# Swap by swap: a minibinder for a DinB-like domain-containing protein

The target is a DinB-like domain-containing protein from the Bacteroidota/Chlorobiota group.

Target sequence: MHNYETLIVLQSSHMVLNRNLKDISHPESLVTPAQGGNSINWILGHIIVSRDDIRELIGLDKLYGEDMKMYQRGAEAVSTDKLMDFSKLLEMFNTGQNLLVDKLKETDLRGDNEKYRMVTFLAFHEAYHAGQTGILRRIIGKEGAIR

Starting binder: SDEAFEKYMDLLKKLMKIIFKAHALPEMDDEEKKEEIEALIAEAEEALAMVEAIEEMVDEDDEEDKEIKKILEEIKEMLEEEIKELKEELEENS

Everything said here about structures and binding comes from computed predictions, not measurements.

## p.Ser1Tyr and p.Ile19Leu

With p.Ser1Tyr and p.Ile19Leu in the binder, computed binding goes down sharply. In the starting design, Ser1 only grazes target Arg19, while Ile19 on helix 1 rests against target Glu5. The candidate has no reliable bound pose, so contacts cannot tell us which swap hurts. The starting design remains the incumbent, the best design so far and the basis of each new candidate.

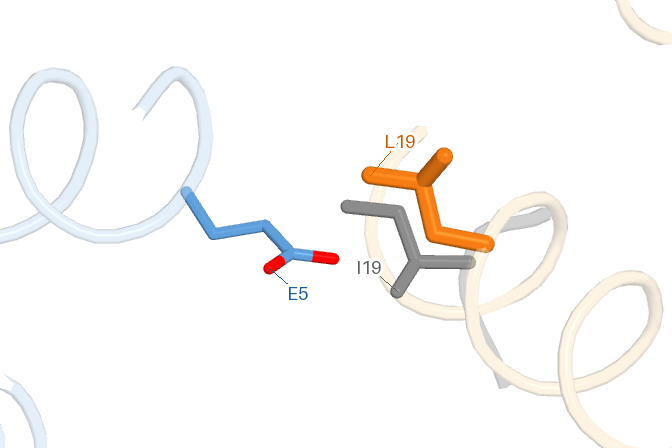
The p.Ile19Leu swap overlaid on the incumbent's pose, with the old side chain gray, the new one orange and target Glu5 blue. Here and below, any dashes link polar atoms that lie close in one sampled model; the discussion ignores those that don't recur across predictions.

## p.Phe5Ala and p.Tyr8Phe

Pairing p.Phe5Ala with p.Tyr8Phe sends computed binding far down, and the binder cannot be placed with confidence. Its Phe5 normally lies against target Met15, Arg19 and Ile146, while its Tyr8 touches target Met15 and hydrogen-bonds to target Ser12. Removing a ring from one and a hydroxyl from the other plausibly loosens helix 1.

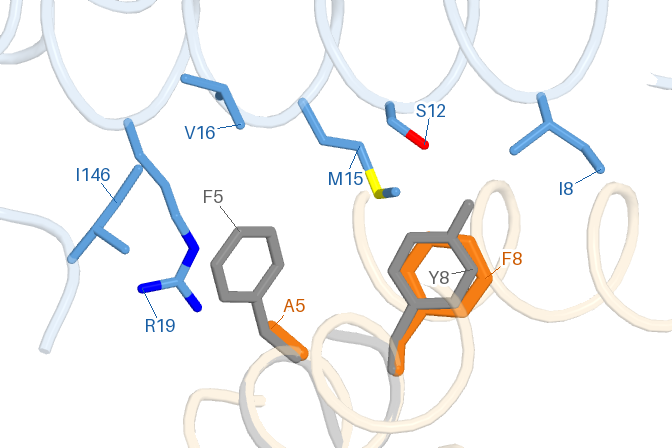
The p.Phe5Ala and p.Tyr8Phe swaps on the incumbent's pose, near target Ser12, Met15, Arg19 and Ile146.

## p.Val58Glu and p.Glu64Phe

With p.Val58Glu and p.Glu64Phe, computed binding drops steeply, leaving no dependable pose. Binder Val58 sits in a loop without lasting target contact, but Glu64 on helix 3 forms a salt bridge with target Arg19. Phenylalanine cannot supply that charge, making it the likelier culprit.

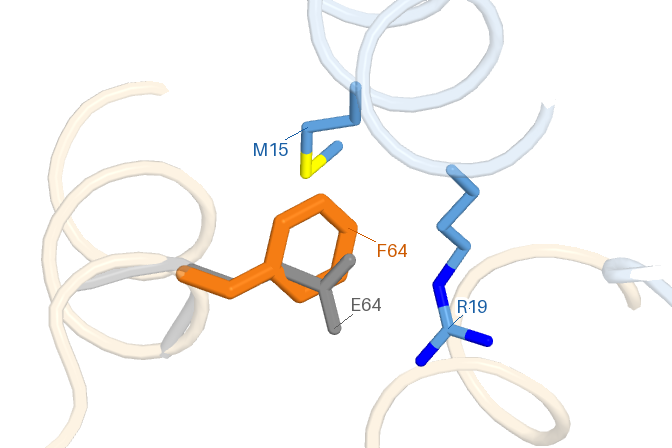
The p.Glu64Phe swap on the incumbent's pose, beside target Met15 and Arg19.

## p.Tyr8Met and p.Glu77Phe

This candidate carries p.Tyr8Met and p.Glu77Phe, and computed binding goes down. Binder Met8 loses the hydrogen bond to target Ser12 and hardly reaches target Met15. On helix 3, position 77 trades target Met1 for target Tyr4. New packing along helix 1 apparently does not make up for the losses.

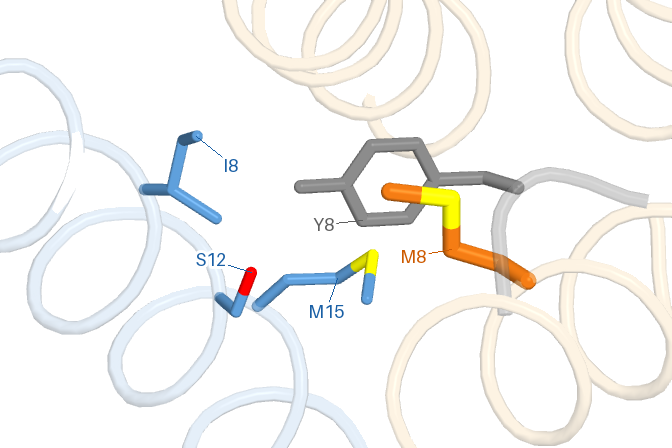
The p.Tyr8Met swap with target Ile8, Ser12 and Met15.

## p.Glu6Ala and p.Ile68Leu

After p.Glu6Ala and p.Ile68Leu, computed binding is essentially unchanged, so the incumbent stays. Binder Leu68 meets target Met15 just as isoleucine does. Binder Ala6 gives up a salt bridge to target Arg147, suggesting that this link to a target loop contributes little.

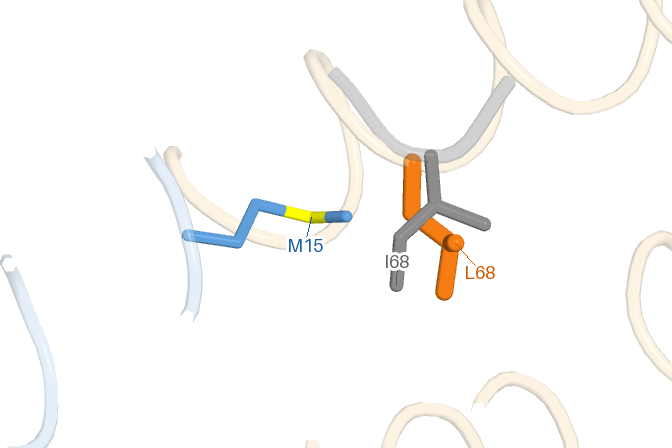
The p.Ile68Leu swap beside target Met15.

## p.Tyr8Lys and p.Glu77Asp

Together, p.Tyr8Lys and p.Glu77Asp take computed binding a long way down. No trustworthy pose emerges, but lysine would put a charge where the binder's tyrosine covers the greasy target Met15. Aspartate also shortens the side chain that reaches target Met1, so either swap could contribute.

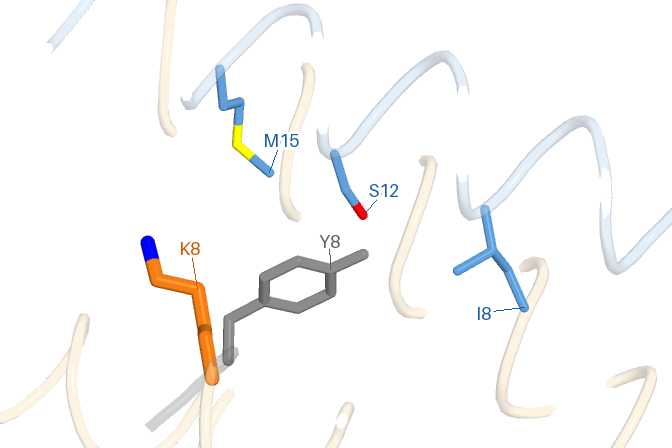
The p.Tyr8Lys swap on the incumbent's pose, near target Ile8, Ser12 and Met15.

## p.Phe5Leu and p.Met78Phe

Combining p.Phe5Leu with p.Met78Phe brings computed binding down. Binder Leu5 still reaches target Met15, Arg19 and Ile146. On helix 3, Met78 touches target Tyr4 and Ile8, whereas phenylalanine keeps only Tyr4. A rigid ring may fit there less well, though the smaller leucine could share the blame.

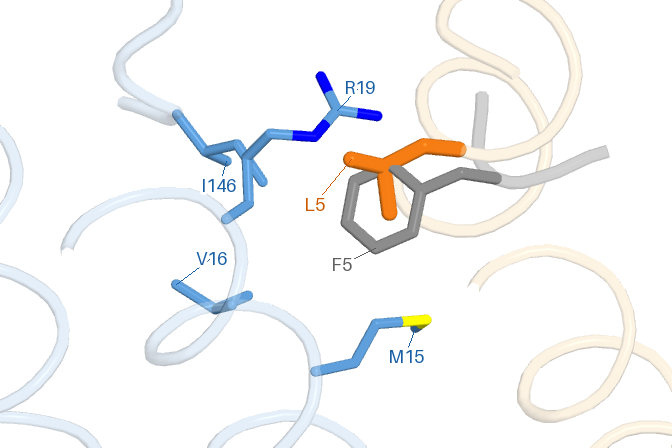
The p.Phe5Leu swap with target Met15, Val16, Arg19 and Ile146.

## p.Glu64Leu and p.Glu77Leu

The candidate with p.Glu64Leu and p.Glu77Leu shows a large fall in computed binding and cannot be positioned reliably. Leucine might still nestle against target Met1 from position 77, but at 64 it cannot pair with the charge of target Arg19. Suspicion again falls on that missing salt bridge.

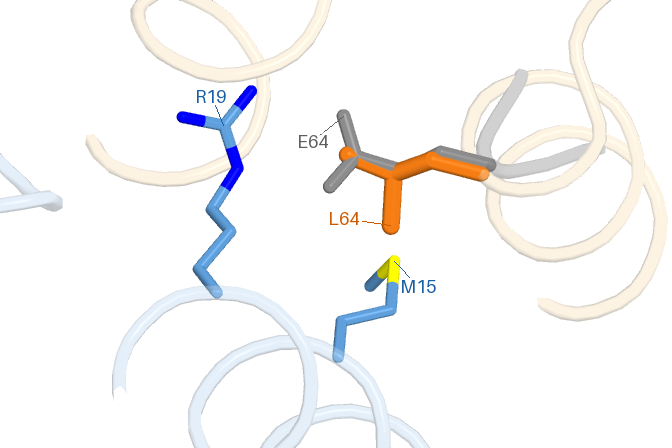
The p.Glu64Leu swap on the incumbent's pose, beside target Met15 and Arg19.

## p.Asp10Lys and p.Glu74Val

With p.Asp10Lys and p.Glu74Val, computed binding goes up, and this candidate becomes the incumbent. Binder position 10 has no lasting target contact either way. On helix 3, Glu74 touches target Met1, hydrogen-bonds to Gln11 and pairs with Lys105; valine instead settles against target Met1, Tyr4 and Leu7. That largely nonpolar patch seems to prefer a hydrophobic partner, although the charge reversal at 10 may also help.

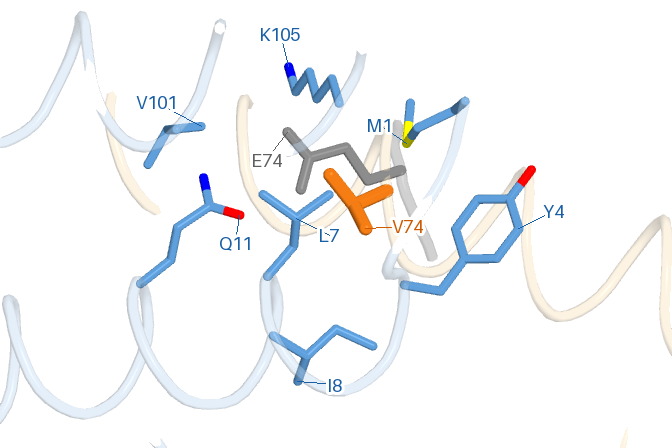
The p.Glu74Val swap among target Met1, Tyr4, Leu7, Gln11 and Lys105.

## p.Leu12Val and p.Glu67Pro

Adding p.Leu12Val and p.Glu67Pro drives computed binding far down and leaves the pose uncertain. Binder Leu12 only brushes target Ile8 and Ser12, but binder Glu67 hydrogen-bonds to target His14 and lies against His14 and Met15. Proline would remove that bond and probably distort helix 3.

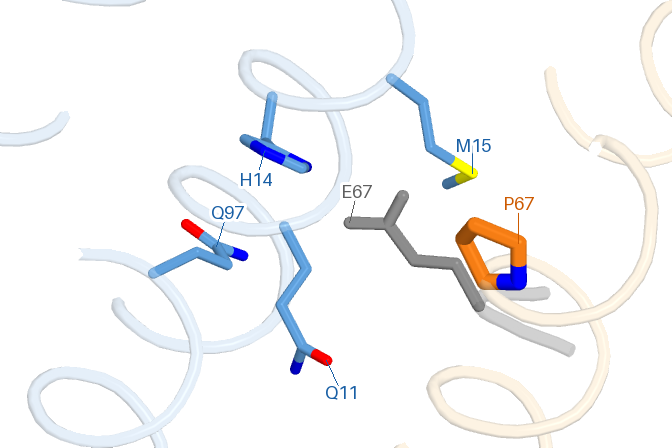
The p.Glu67Pro swap with target Gln11, His14, Met15 and Gln97.

## p.His23Lys and p.Ile75Ala

The swaps p.His23Lys and p.Ile75Ala push computed binding up, and both join the incumbent. Binder His23 has no regular partner, while lysine lightly touches target Glu5 and Tyr116, perhaps drawn by the glutamate's charge. Binder Ala75 largely withdraws from target Ile8, yet binder Met9 and Ile19 now meet target Val16 and Glu5, respectively. Helix 1 may be seating better, but neither swap can be credited alone.

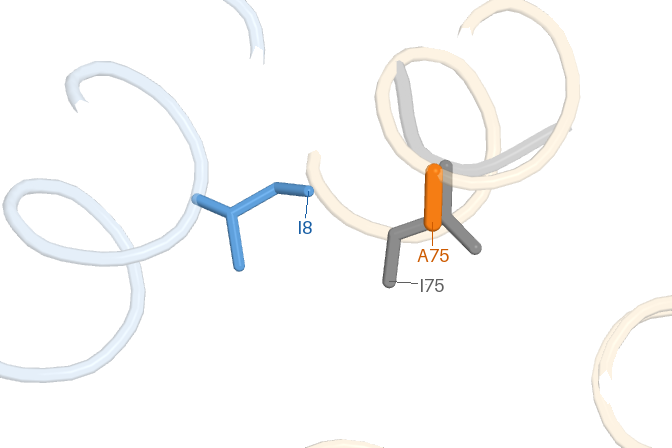
The p.Ile75Ala swap beside target Ile8.

## p.Phe5Tyr and p.Lys70Arg

For p.Phe5Tyr with p.Lys70Arg, computed binding holds about level, and neither is kept. Binder Tyr5 retains target Met15 and Arg19 but lets go of Ile146, which suggests that this loop contact is dispensable. At binder position 70, either basic residue merely skims target Gln11 and Asn98.

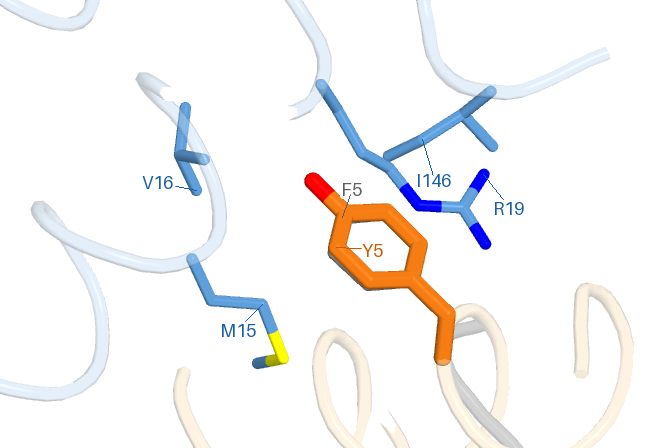
The p.Phe5Tyr swap with target Met15, Val16, Arg19 and Ile146.

## p.Met9Leu and p.Glu64Phe

When p.Met9Leu accompanies p.Glu64Phe, computed binding goes down heavily. Binder Leu9 loses methionine's contact with target Val16. Binder Phe64 lies along target Asn18, Arg19 and Lys22, but without the salt bridge. Packing seems a poor substitute for charge here, consistent with the earlier swaps at 64.

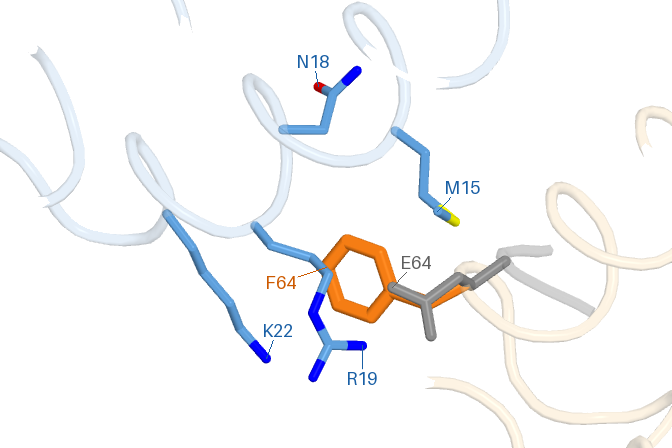
The p.Glu64Phe swap with target Met15, Asn18, Arg19 and Lys22.

## p.Phe5Arg and p.Glu67Lys

Introducing p.Phe5Arg and p.Glu67Lys makes computed binding plunge, and the binder docks differently. Its Arg5 ends up near the like charge of target Arg138, while its Lys67 leaves target His14 to lie against Ser12, Met15 and Val16. Extra positive charge around target Arg19 may disfavor the original arrangement.

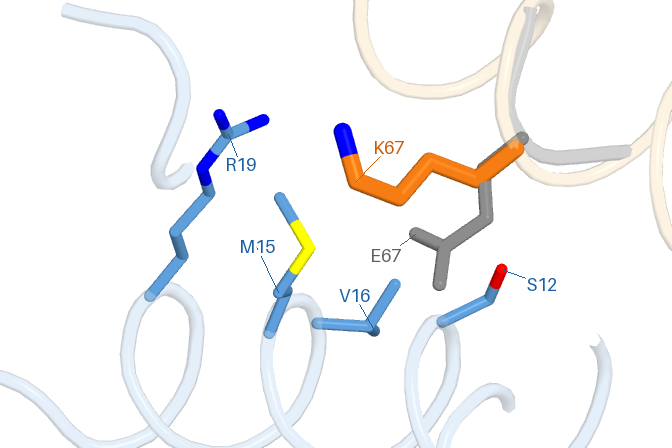
The p.Glu67Lys swap, with the old binder overlaid on the new pose, near target Ser12, Met15, Val16 and Arg19.

## p.Phe5Ser and p.Met16Val

With p.Phe5Ser and p.Met16Val, computed binding goes down by a wide margin. Binder Ser5 hydrogen-bonds to target Arg19 but gives up the ring's packing, and binder Val16 loses methionine's contact with target Val9. Both swaps shrink helix 1's nonpolar face, which a hydrogen bond apparently cannot offset.

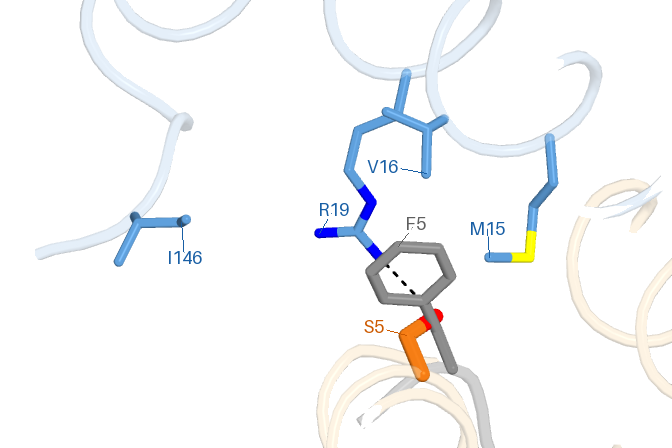
The p.Phe5Ser swap with target Met15, Val16, Arg19 and Ile146.

## p.Met9Thr and p.Glu77Phe

The pair p.Met9Thr and p.Glu77Phe lowers computed binding. Binder Thr9 no longer holds target Val16. Binder Phe77 still touches target Met1 and Tyr4, but the hydrogen bonds to Tyr4 from binder positions 77 and 81 disappear. Either loss could explain the decline.

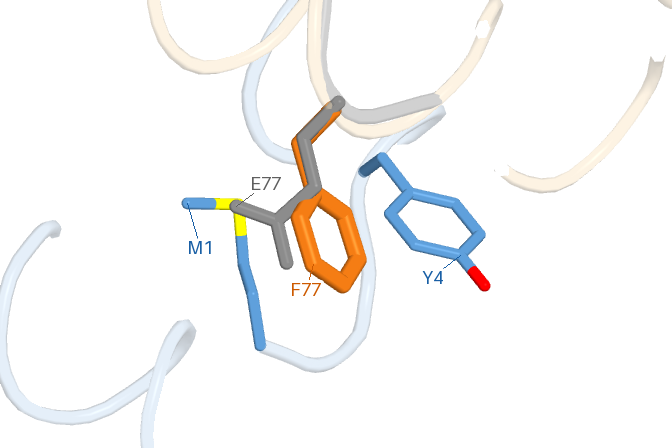
The p.Glu77Phe swap beside target Met1 and Tyr4.

## p.Leu12Tyr and p.Phe20Glu

After p.Leu12Tyr and p.Phe20Glu, computed binding goes up, giving a new incumbent. Binder Tyr12 rests against target Ile8 and Ser12, which leucine scarcely reaches, so the larger side chain plausibly fills a gap. Binder position 20 has no persistent target contact before or after, though glutamate may help by suiting an exposed site.

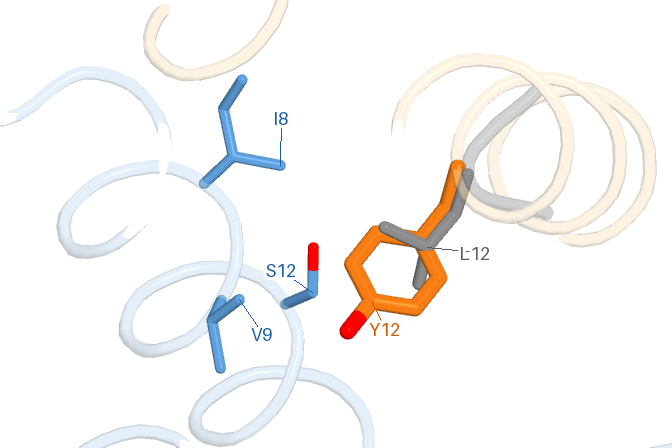
The p.Leu12Tyr swap with target Ile8, Val9 and Ser12.

## p.Phe5Met and p.Ile19Leu

Making p.Phe5Met and p.Ile19Leu leaves computed binding much as it is, and the incumbent stands. Binder Met5 covers target Met15 and Arg19 without Ile146, and binder Leu19 keeps the contact with target Glu5. Leucine's apparent harmlessness here points toward p.Ser1Tyr as the first candidate's problem, although the surrounding sequence now differs.

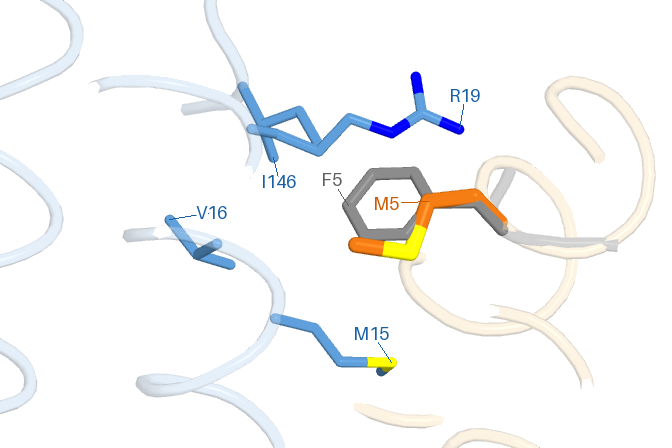
The p.Phe5Met swap with target Met15, Val16, Arg19 and Ile146.

## The resulting design

The best design carries p.Asp10Lys, p.Leu12Tyr, p.Phe20Glu, p.His23Lys, p.Glu74Val and p.Ile75Ala. Its computed binding is far above the starting design's, and its interface is predicted with confidence.

Final binder: SDEAFEKYMKLYKKLMKIIEKAKALPEMDDEEKKEEIEALIAEAEEALAMVEAIEEMVDEDDEEDKEIKKILEVAKEMLEEEIKELKEELEENS

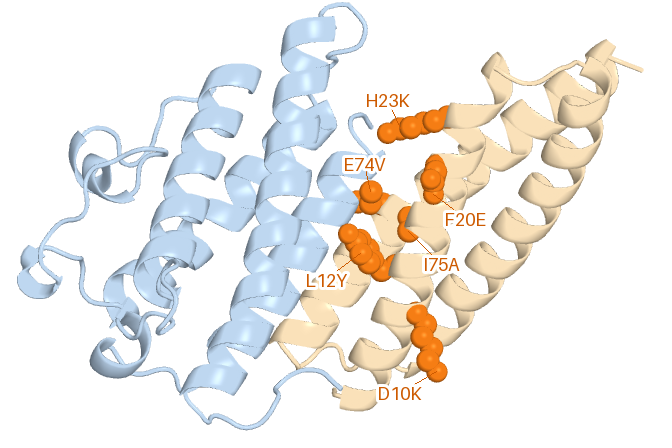
The whole final complex, with the target pale blue, the binder pale orange and the changed side chains as orange spheres.

## What this target wants

The predictions favor a binder whose helices 1 and 3 cover the target's helical stretch from Tyr4 to Arg19 with mostly nonpolar side chains. On binder helix 1, that means a bulky, uncharged residue at 5 (phenylalanine, tyrosine or methionine) against target Met15 and Arg19. It also means tyrosines at 8 and 12 around target Ser12, and methionines at 9 and 16 reaching target Val16 and Val9, respectively. On helix 3, binder Ile68 and Ile71 cover target Met15, while binder Val74 and Met78 meet target Tyr4 and Ile8.

The favored polar partners are binder Glu64 for target Arg19, binder Glu67 for target His14, and binder Glu77 and Glu81 for target Tyr4. Binder Lys23 forms a salt bridge with target Glu5 in the final model, whereas contacts with target Ile146 and Arg147 look optional.

The predictions argue against small or positive residues at binder position 5, replacing Tyr8, shortening the methionines at 9 and 16, removing the charge at 64, and putting proline or lysine at 67. Because the swaps all come in pairs, each of these single-position preferences is an inference.